# Designing a nanobody against a *Marinicauda* STAS domain-containing protein

The target was a STAS domain-containing protein from *Marinicauda*.

Target sequence: MGNKDFSYSGRVLPPGDILYLGLKGRMSPATTRRSVPRVREALVSRGLRALVLDYSRVNFLHNEVQFDHVTGRLAHLLPRNLVTAVVYSSASKPHAIMLTRALQASGLLVGAFANRRDAITWTRRVLTLRDTTDIALARSA

Starting nanobody binder, numbered sequentially like the target: EVQLVESGGGLVQAGGSLRLSCVASGIDVEDYLLAWYRQPPGNERDWVATIDGDLLFYADSVKGRFTVSRDNAKNTLYLQMNSLEPEDTATYYCWDFESNIWGQGTLVTVSS

Structure prediction before any mutation:
Amino acid sequence: MGNKDFSYSGRVLPPGDILYLGLKGRMSPATTRRSVPRVREALVSRGLRALVLDYSRVNFLHNEVQFDHVTGRLAHLLPRNLVTAVVYSSASKPHAIMLTRALQASGLLVGAFANRRDAITWTRRVLTLRDTTDIALARSA
Amino acid sequence: EVQLVESGGGLVQAGGSLRLSCVASGIDVEDYLLAWYRQPPGNERDWVATIDGDLLFYADSVKGRFTVSRDNAKNTLYLQMNSLEPEDTATYYCWDFESNIWGQGTLVTVSS
Repeated sequence: MGNKDFSYSGRVLPPGDILYLGLKGRMSPATTRRSVPRVREALVSRGLRALVLDYSRVNFLHNEVQFDHVTGRLAHLLPRNLVTAVVYSSASKPHAIMLTRALQASGLLVGAFANRRDAITWTRRVLTLRDTTDIALARSA
Repeated sequence: EVQLVESGGGLVQAGGSLRLSCVASGIDVEDYLLAWYRQPPGNERDWVATIDGDLLFYADSVKGRFTVSRDNAKNTLYLQMNSLEPEDTATYYCWDFESNIWGQGTLVTVSS
């Protein structure tokens, strides 16, 4: 019952540079310890530029001390130029905000959103802005 | 079941050194995220250091003075504390991330 109530789905969103992770159920410390390196590997091996972490259907089993270590691991392991969006519900909001603040403090570009649509829209706009800026700089040279 | 037993605390003069030990059972120190915390008298527990596989992390207040290491054969985590200051006086705890189990603590008193 407990540990078996957790599931996830991962997909690369069109046009192909955003990893979306939809997480659902009771998320344990053991699950997060093992999943963080796998997420990093997926991002790096595919050259992905953004991550959407959708916690809107997650019940975190972590206490504050445990979750503080999760945020530290992510801050250490995530690529420095990664754009990250964190999606929350009322139940997962405290953990999602804690994570968002920790990643922002480490220098990552991170936003927190109450729904998936706003998170994905924001992520795409940030990536488009970066591409437009790169084109403008190249033309000025 | 996870058990963590700290030892090596005691009274030491400022500038001195101590090595704390944390003997683990029910987990392998090689494979687990383990941390040292300390609780100064009358205060909350503060994070000191973490070992996570080959990754080592330290609180700013102890960087350069404290070193965490492990002995996989003895299933033991160590905290080497050098250049001790009175502010390092605290009960030191070993902690396992996955189980949220704490040791009983070992008292370190640093006299001026």

All structures and binding effects here are computed predictions, not experimental measurements.

## Step 1: L33Y and F57D

With L33Y in CDR1 and F57D in CDR2, the modelled interface improved greatly, and the pair entered the running best. Binder L33 had packed against target R73, whereas tyrosine lay against target R33 and H69 and hydrogen-bonded to H69 and R73. Binder F57 had rested on target H76; aspartate hydrogen-bonded to it and formed a salt bridge with R73.

Binder W47 and Y58 also gained contacts with H76, while binder D52 lost its salt bridge to R73. Polar groups probably suited this arginine- and histidine-rich surface, although the step did not separate the two substitutions.

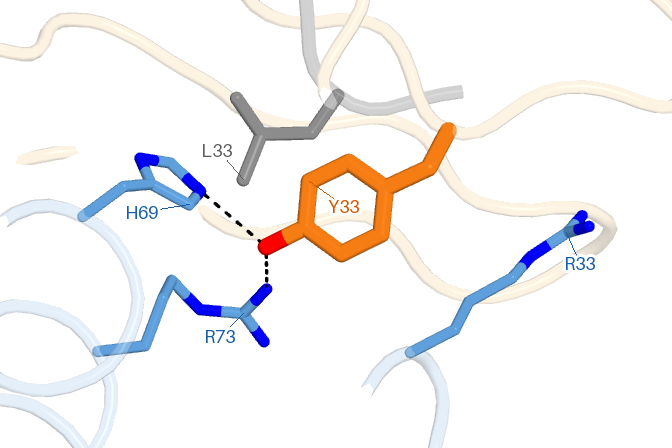
Binder L33Y beside target R33, H69 and R73, with the old side chain gray, the new one orange and target residues blue. Here and below, any dashes link polar atoms that lie close in one sampled model; the description keeps to bonds found in a majority of the models.

## Step 2: Y33N and D57I

Y33N and D57I, at the same two positions, were inferior to the running best by the score. Asparagine still reached target H69 but missed R33 and R73. Isoleucine packed against target R73 and H76 without aspartate's salt bridge or hydrogen bond. Binder D52 regained its bridge to R73, but this apparently could not offset the losses, which included the hold of binder Y37 on H69.

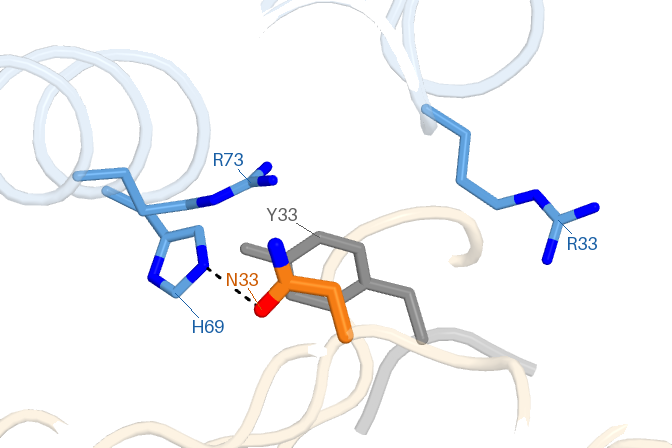
Binder Y33N with target R33, H69 and R73.

## Step 3: T50F

The CDR2 substitution T50F was computed to be strongly unfavorable. Binder T50 had only grazed target H69 and R73, and the variant could not be placed reliably on the target. A phenyl ring may have been too bulky for that space.

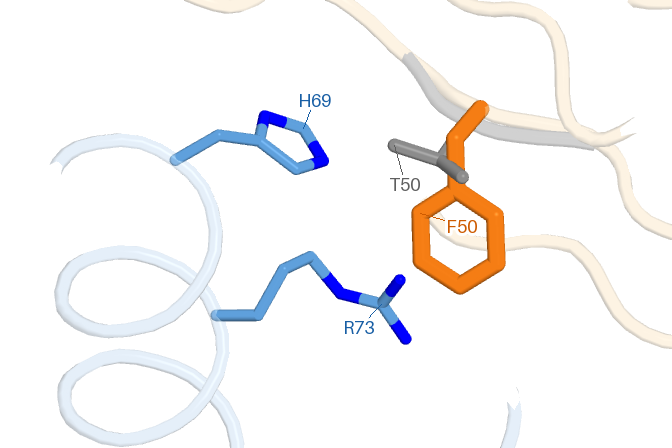
Binder T50F near target H69 and R73, with the variant laid onto the earlier pose.

## Step 4: L55D

L55D in CDR2 improved the modelled interface and joined the running best. Leucine had packed against target P37, while aspartate found no consistent partner, so the contacts did not explain the gain. A negative charge may simply have suited the neighborhood of the target's arginines.

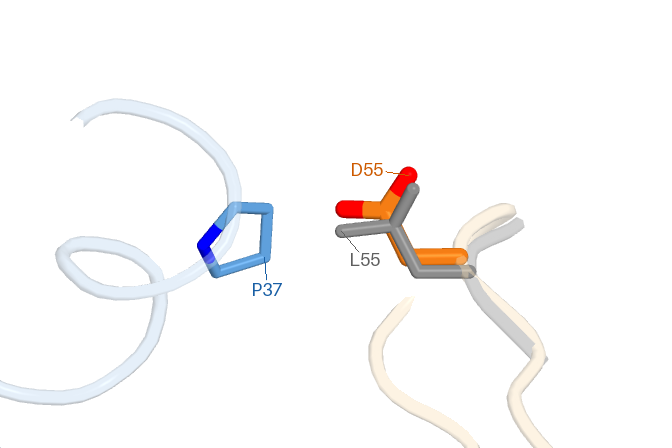
Binder L55D with target P37.

## Step 5: D52Y

Under D52Y, also in CDR2, the modelled interface deteriorated. Binder D52 had by now formed a salt bridge with target R33. Tyrosine hydrogen-bonded to R33 and packed against it and R34, but offered no charge, and binder D31 lost its backbone hydrogen bond to R33. In this setting, the extra packing seemed not to repay those losses.

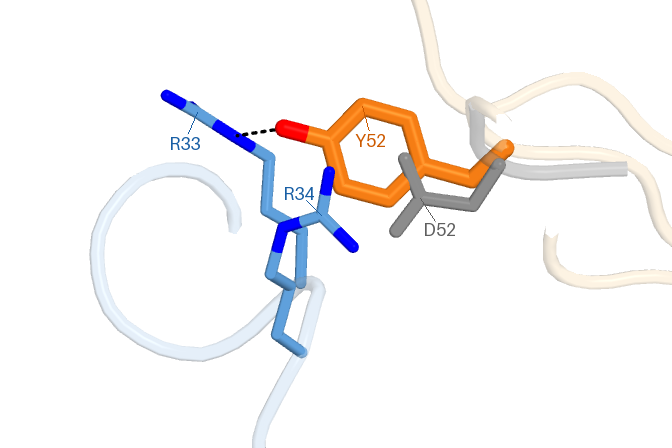
Binder D52Y with target R33 and R34.

## Step 6: Y32D and D57L

Combining Y32D in CDR1 with D57L in CDR2 gave a design inferior by the score. Binder position 32 hardly met target R33 before or after. Leucine at 57 packed against target H76 but gave up the hydrogen bond to it and the salt bridge to R73, and framework W47 of the binder lost both those partners. This echoed step 2, though Y32D may have contributed.

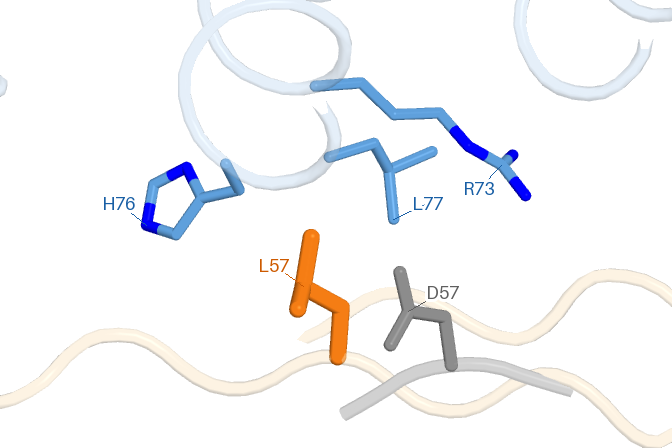
Binder D57L with target R73, H76 and L77.

## Step 7: Y32I and F97E

Y32I in CDR1 and F97E in CDR3 were together computed to be highly unfavorable. No dependable binding pose emerged. Binder Y32 had been peripheral, but F97 had packed against target P29, Q66, H69 and V70, with a backbone hydrogen bond to Q66. Putting a charge into that partly nonpolar site was the likelier cause, though it was not tested alone.

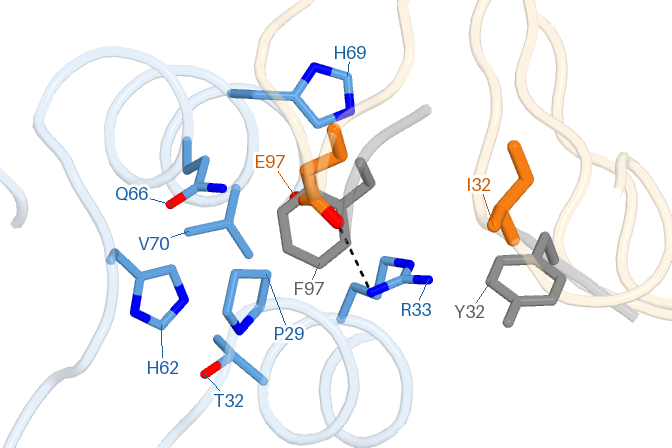
Binder F97E and Y32I with target residues including P29, R33, Q66, H69 and V70.

## Step 8: F97D and N100H

The modelled interface deteriorated sharply with F97D and N100H, both in CDR3. The pose was again uncertain. Aspartate removed the ring at binder position 97, and histidine replaced an asparagine that had lain against target Q66. Either change could have been responsible.

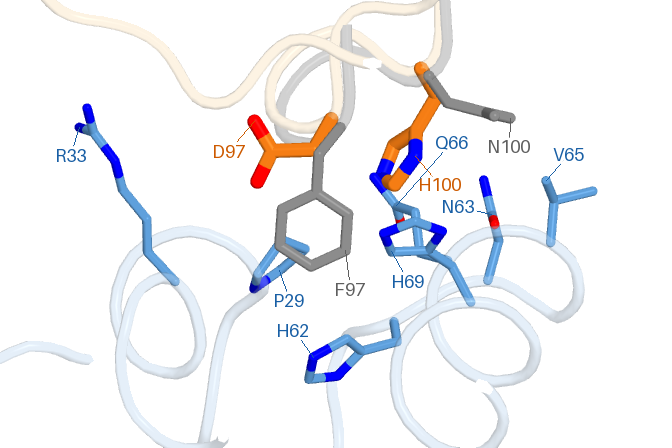
Binder F97D and N100H laid onto the earlier pose, near target residues including P29, N63, Q66 and H69.

## Step 9: Y32G and D52T

By the score, Y32G in CDR1 with D52T in CDR2 was inferior to the running best. Glycine, like tyrosine, made little contact with target R33. Threonine only brushed target R33 and R73, forfeiting aspartate's salt bridge to R33, and binder Y37 and W47 each lost a packing contact. The missing charge was a plausible cause, but glycine might also have loosened CDR1.

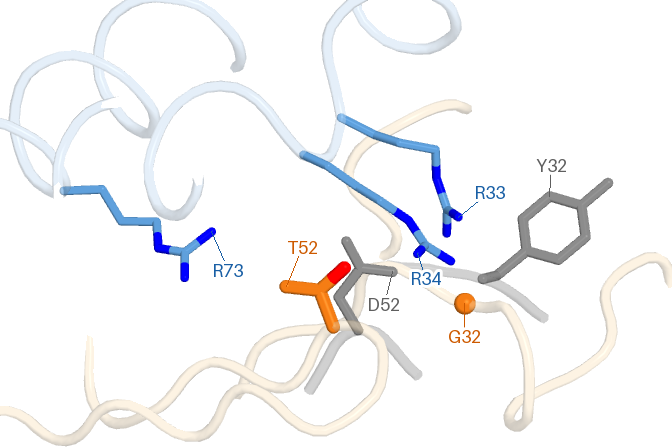
Binder D52T and Y32G with target R33, R34 and R73.

## Step 10: F97Y

F97Y, which added a single hydroxyl to CDR3, was computed to be unfavorable. Tyrosine kept most of phenylalanine's contacts, reached target R33 and hydrogen-bonded to target H62, but no longer packed against V70. Nonpolar contact at this site appeared to be worth more than an extra hydrogen bond.

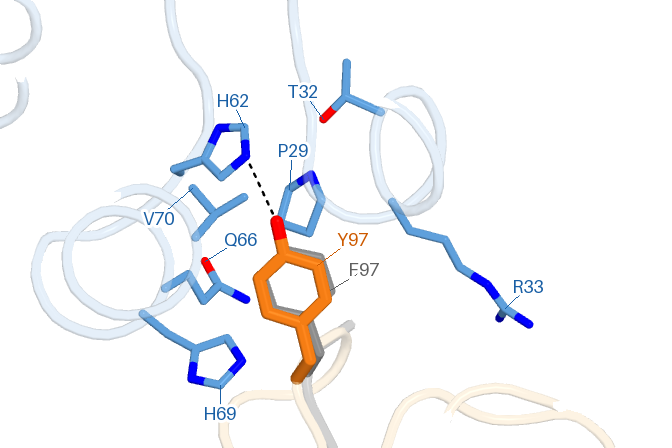
Binder F97Y with target residues including P29, R33, H62, Q66, H69 and V70.

## Step 11: Y32R

The CDR1 substitution Y32R proved superior by the score and was carried forward with L33Y, F57D and L55D. Arginine, like tyrosine, only skimmed target R33, so its direct contacts did not account for the improvement.

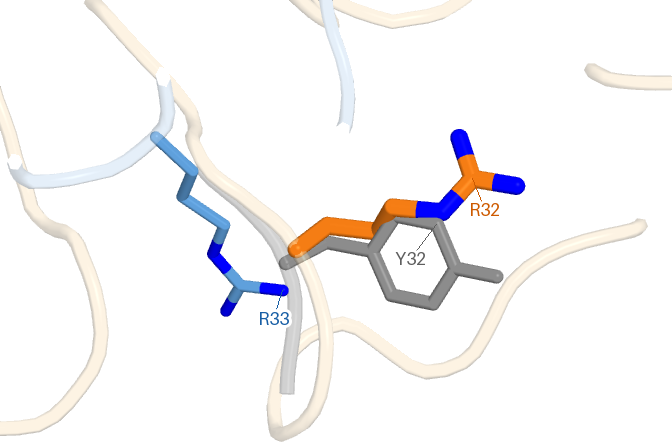
Binder Y32R with target R33.

## Step 12: D57F

D57F, which restored the starting residue in CDR2, made the modelled interface deteriorate markedly. In the running best, binder D57 hydrogen-bonded to target H76 and packed against L77, with no salt bridge to R73. Phenylalanine packed against R73 and H76 without hydrogen bonding, and binder W47 lost contact with both.

This substitution isolated the value of aspartate over phenylalanine. Isoleucine and leucine had also cost the hydrogen bond and W47's contact with H76, suggesting that a small polar residue served both.

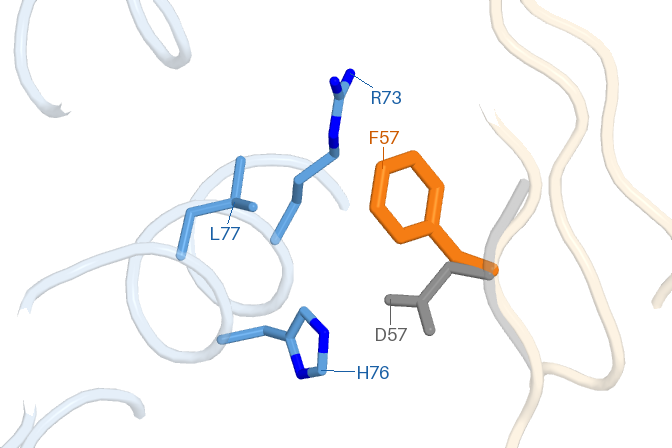
Binder D57F with target R73, H76 and L77, the old binder laid onto the new pose.

## Step 13: D52T and F97Y

Pairing D52T in CDR2 with F97Y in CDR3 was far inferior by the score, and the prediction settled on no trustworthy pose. Binder D52 had been forming salt bridges with both target R33 and R34, and a hydrogen bond to the R34 backbone. Removing that carboxylate while altering the ring at binder position 97 may have weakened two anchors at once.

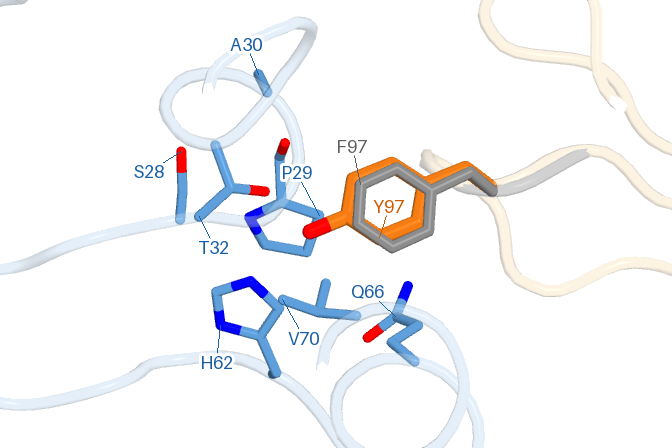
Binder F97Y laid onto the earlier pose, near target residues including P29, H62, Q66 and V70.

## Step 14: E98L

E98L in CDR3 was computed to be very unfavorable, leaving the binder's placement unresolved. Glutamate had packed against target A30, formed a salt bridge with R33 and hydrogen-bonded through its backbone to Q66. Leucine cannot pair with arginine's charge, which probably explained the loss.

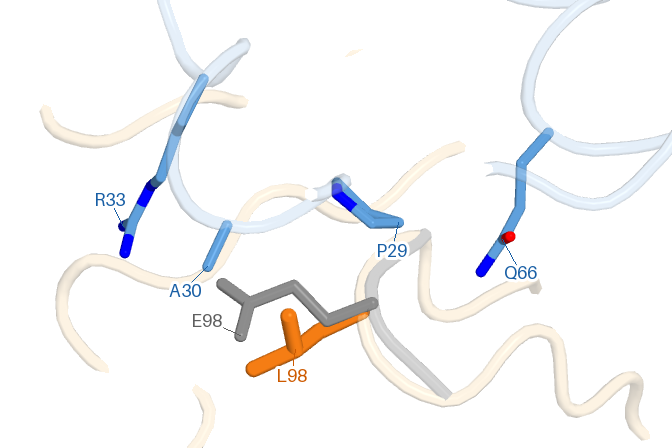
Binder E98L laid onto the earlier pose, with target P29, A30, R33 and Q66.

## Step 15: G53A and Y58W

G53A and Y58W in CDR2 left the modelled interface about as good as before, and neither was adopted. Binder position 53 stayed at the fringe of target R34. Position 58 hydrogen-bonded to target H76 through its backbone, which tryptophan could do as well as tyrosine.

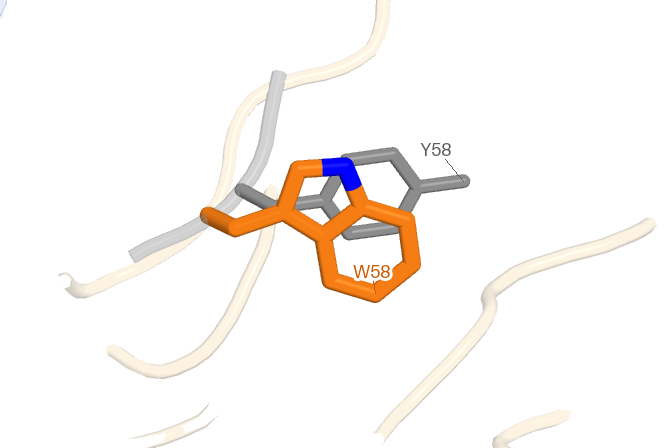
Binder Y58W, with no target residue close enough to be drawn.

## Step 16: D52Y

Tried again in CDR2, now alongside binder R32, D52Y was computed to be roughly neutral and was not kept. Tyrosine replaced the salt bridges to target R33 and R34 with packing against both and a hydrogen bond to R33. Binder D31 again lost its backbone hydrogen bond. The contacts did not explain why this cost less than in step 5, so the preference for aspartate seemed to depend on context.

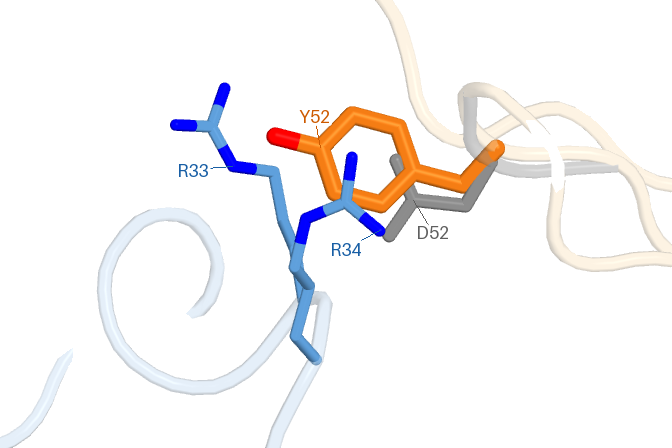
Binder D52Y with target R33 and R34.

## Step 17: N100Q

With N100Q in CDR3, the modelled interface deteriorated severely, and no reliable pose was found. Asparagine had only packed against target Q66, which hardly explained so large an effect. One extra methylene may have been too much for the local fit.

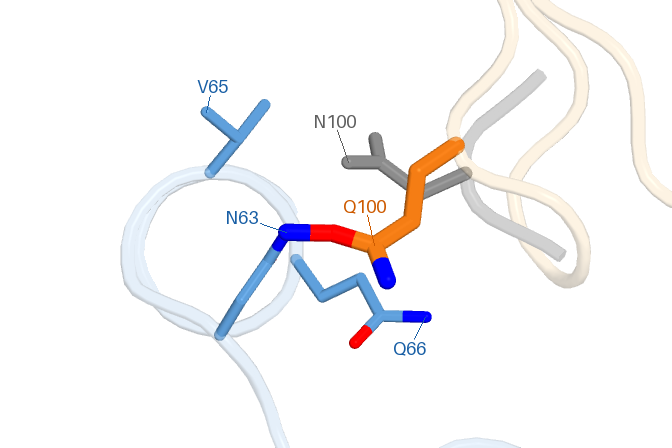
Binder N100Q with target N63, V65 and Q66.

## The final design

The best design overall came from step 11 and carried Y32R, L33Y, L55D and F57D. It was far superior to the start by the score, and its interface was predicted with confidence.

Final sequence: EVQLVESGGGLVQAGGSLRLSCVASGIDVEDRYLAWYRQPPGNERDWVATIDGDDLDYADSVKGRFTVSRDNAKNTLYLQMNSLEPEDTATYYCWDFESNIWGQGTLVTVSS

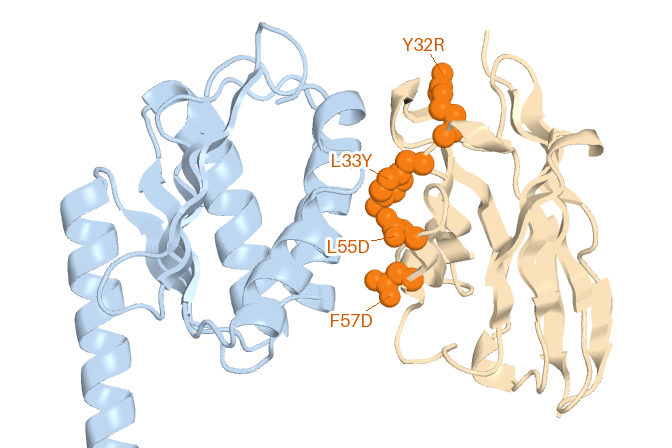
The final complex, with the target pale blue, the binder pale orange and side chains that differ from the start as orange spheres.

## What this target wants from a binder

The predictions favored nonpolar aromatic packing from CDR3, with binder F97 against target P29, H62, Q66, H69 and V70, and W95 against V65, Q66 and H69. Binder Y33 and Y37 added rings that hydrogen-bonded to target H69, while W47 covered R73 and H76. Of these, only positions 33 and 97 were varied.

Around this packing, the predictions favored acidic side chains: binder E98 for target R33, D57 for H76 and, less strictly, D52 for R33 and R34. Binder D55 and R32 also helped, without a clear explanation in the contacts, and positions 53 and 58 tolerated the one pair of changes tried.

The predictions argued against hydrophobic residues at binder positions 57 and 98, a bulky ring at 50, lengthening N100, and adding a hydroxyl or, probably, a negative charge at 97.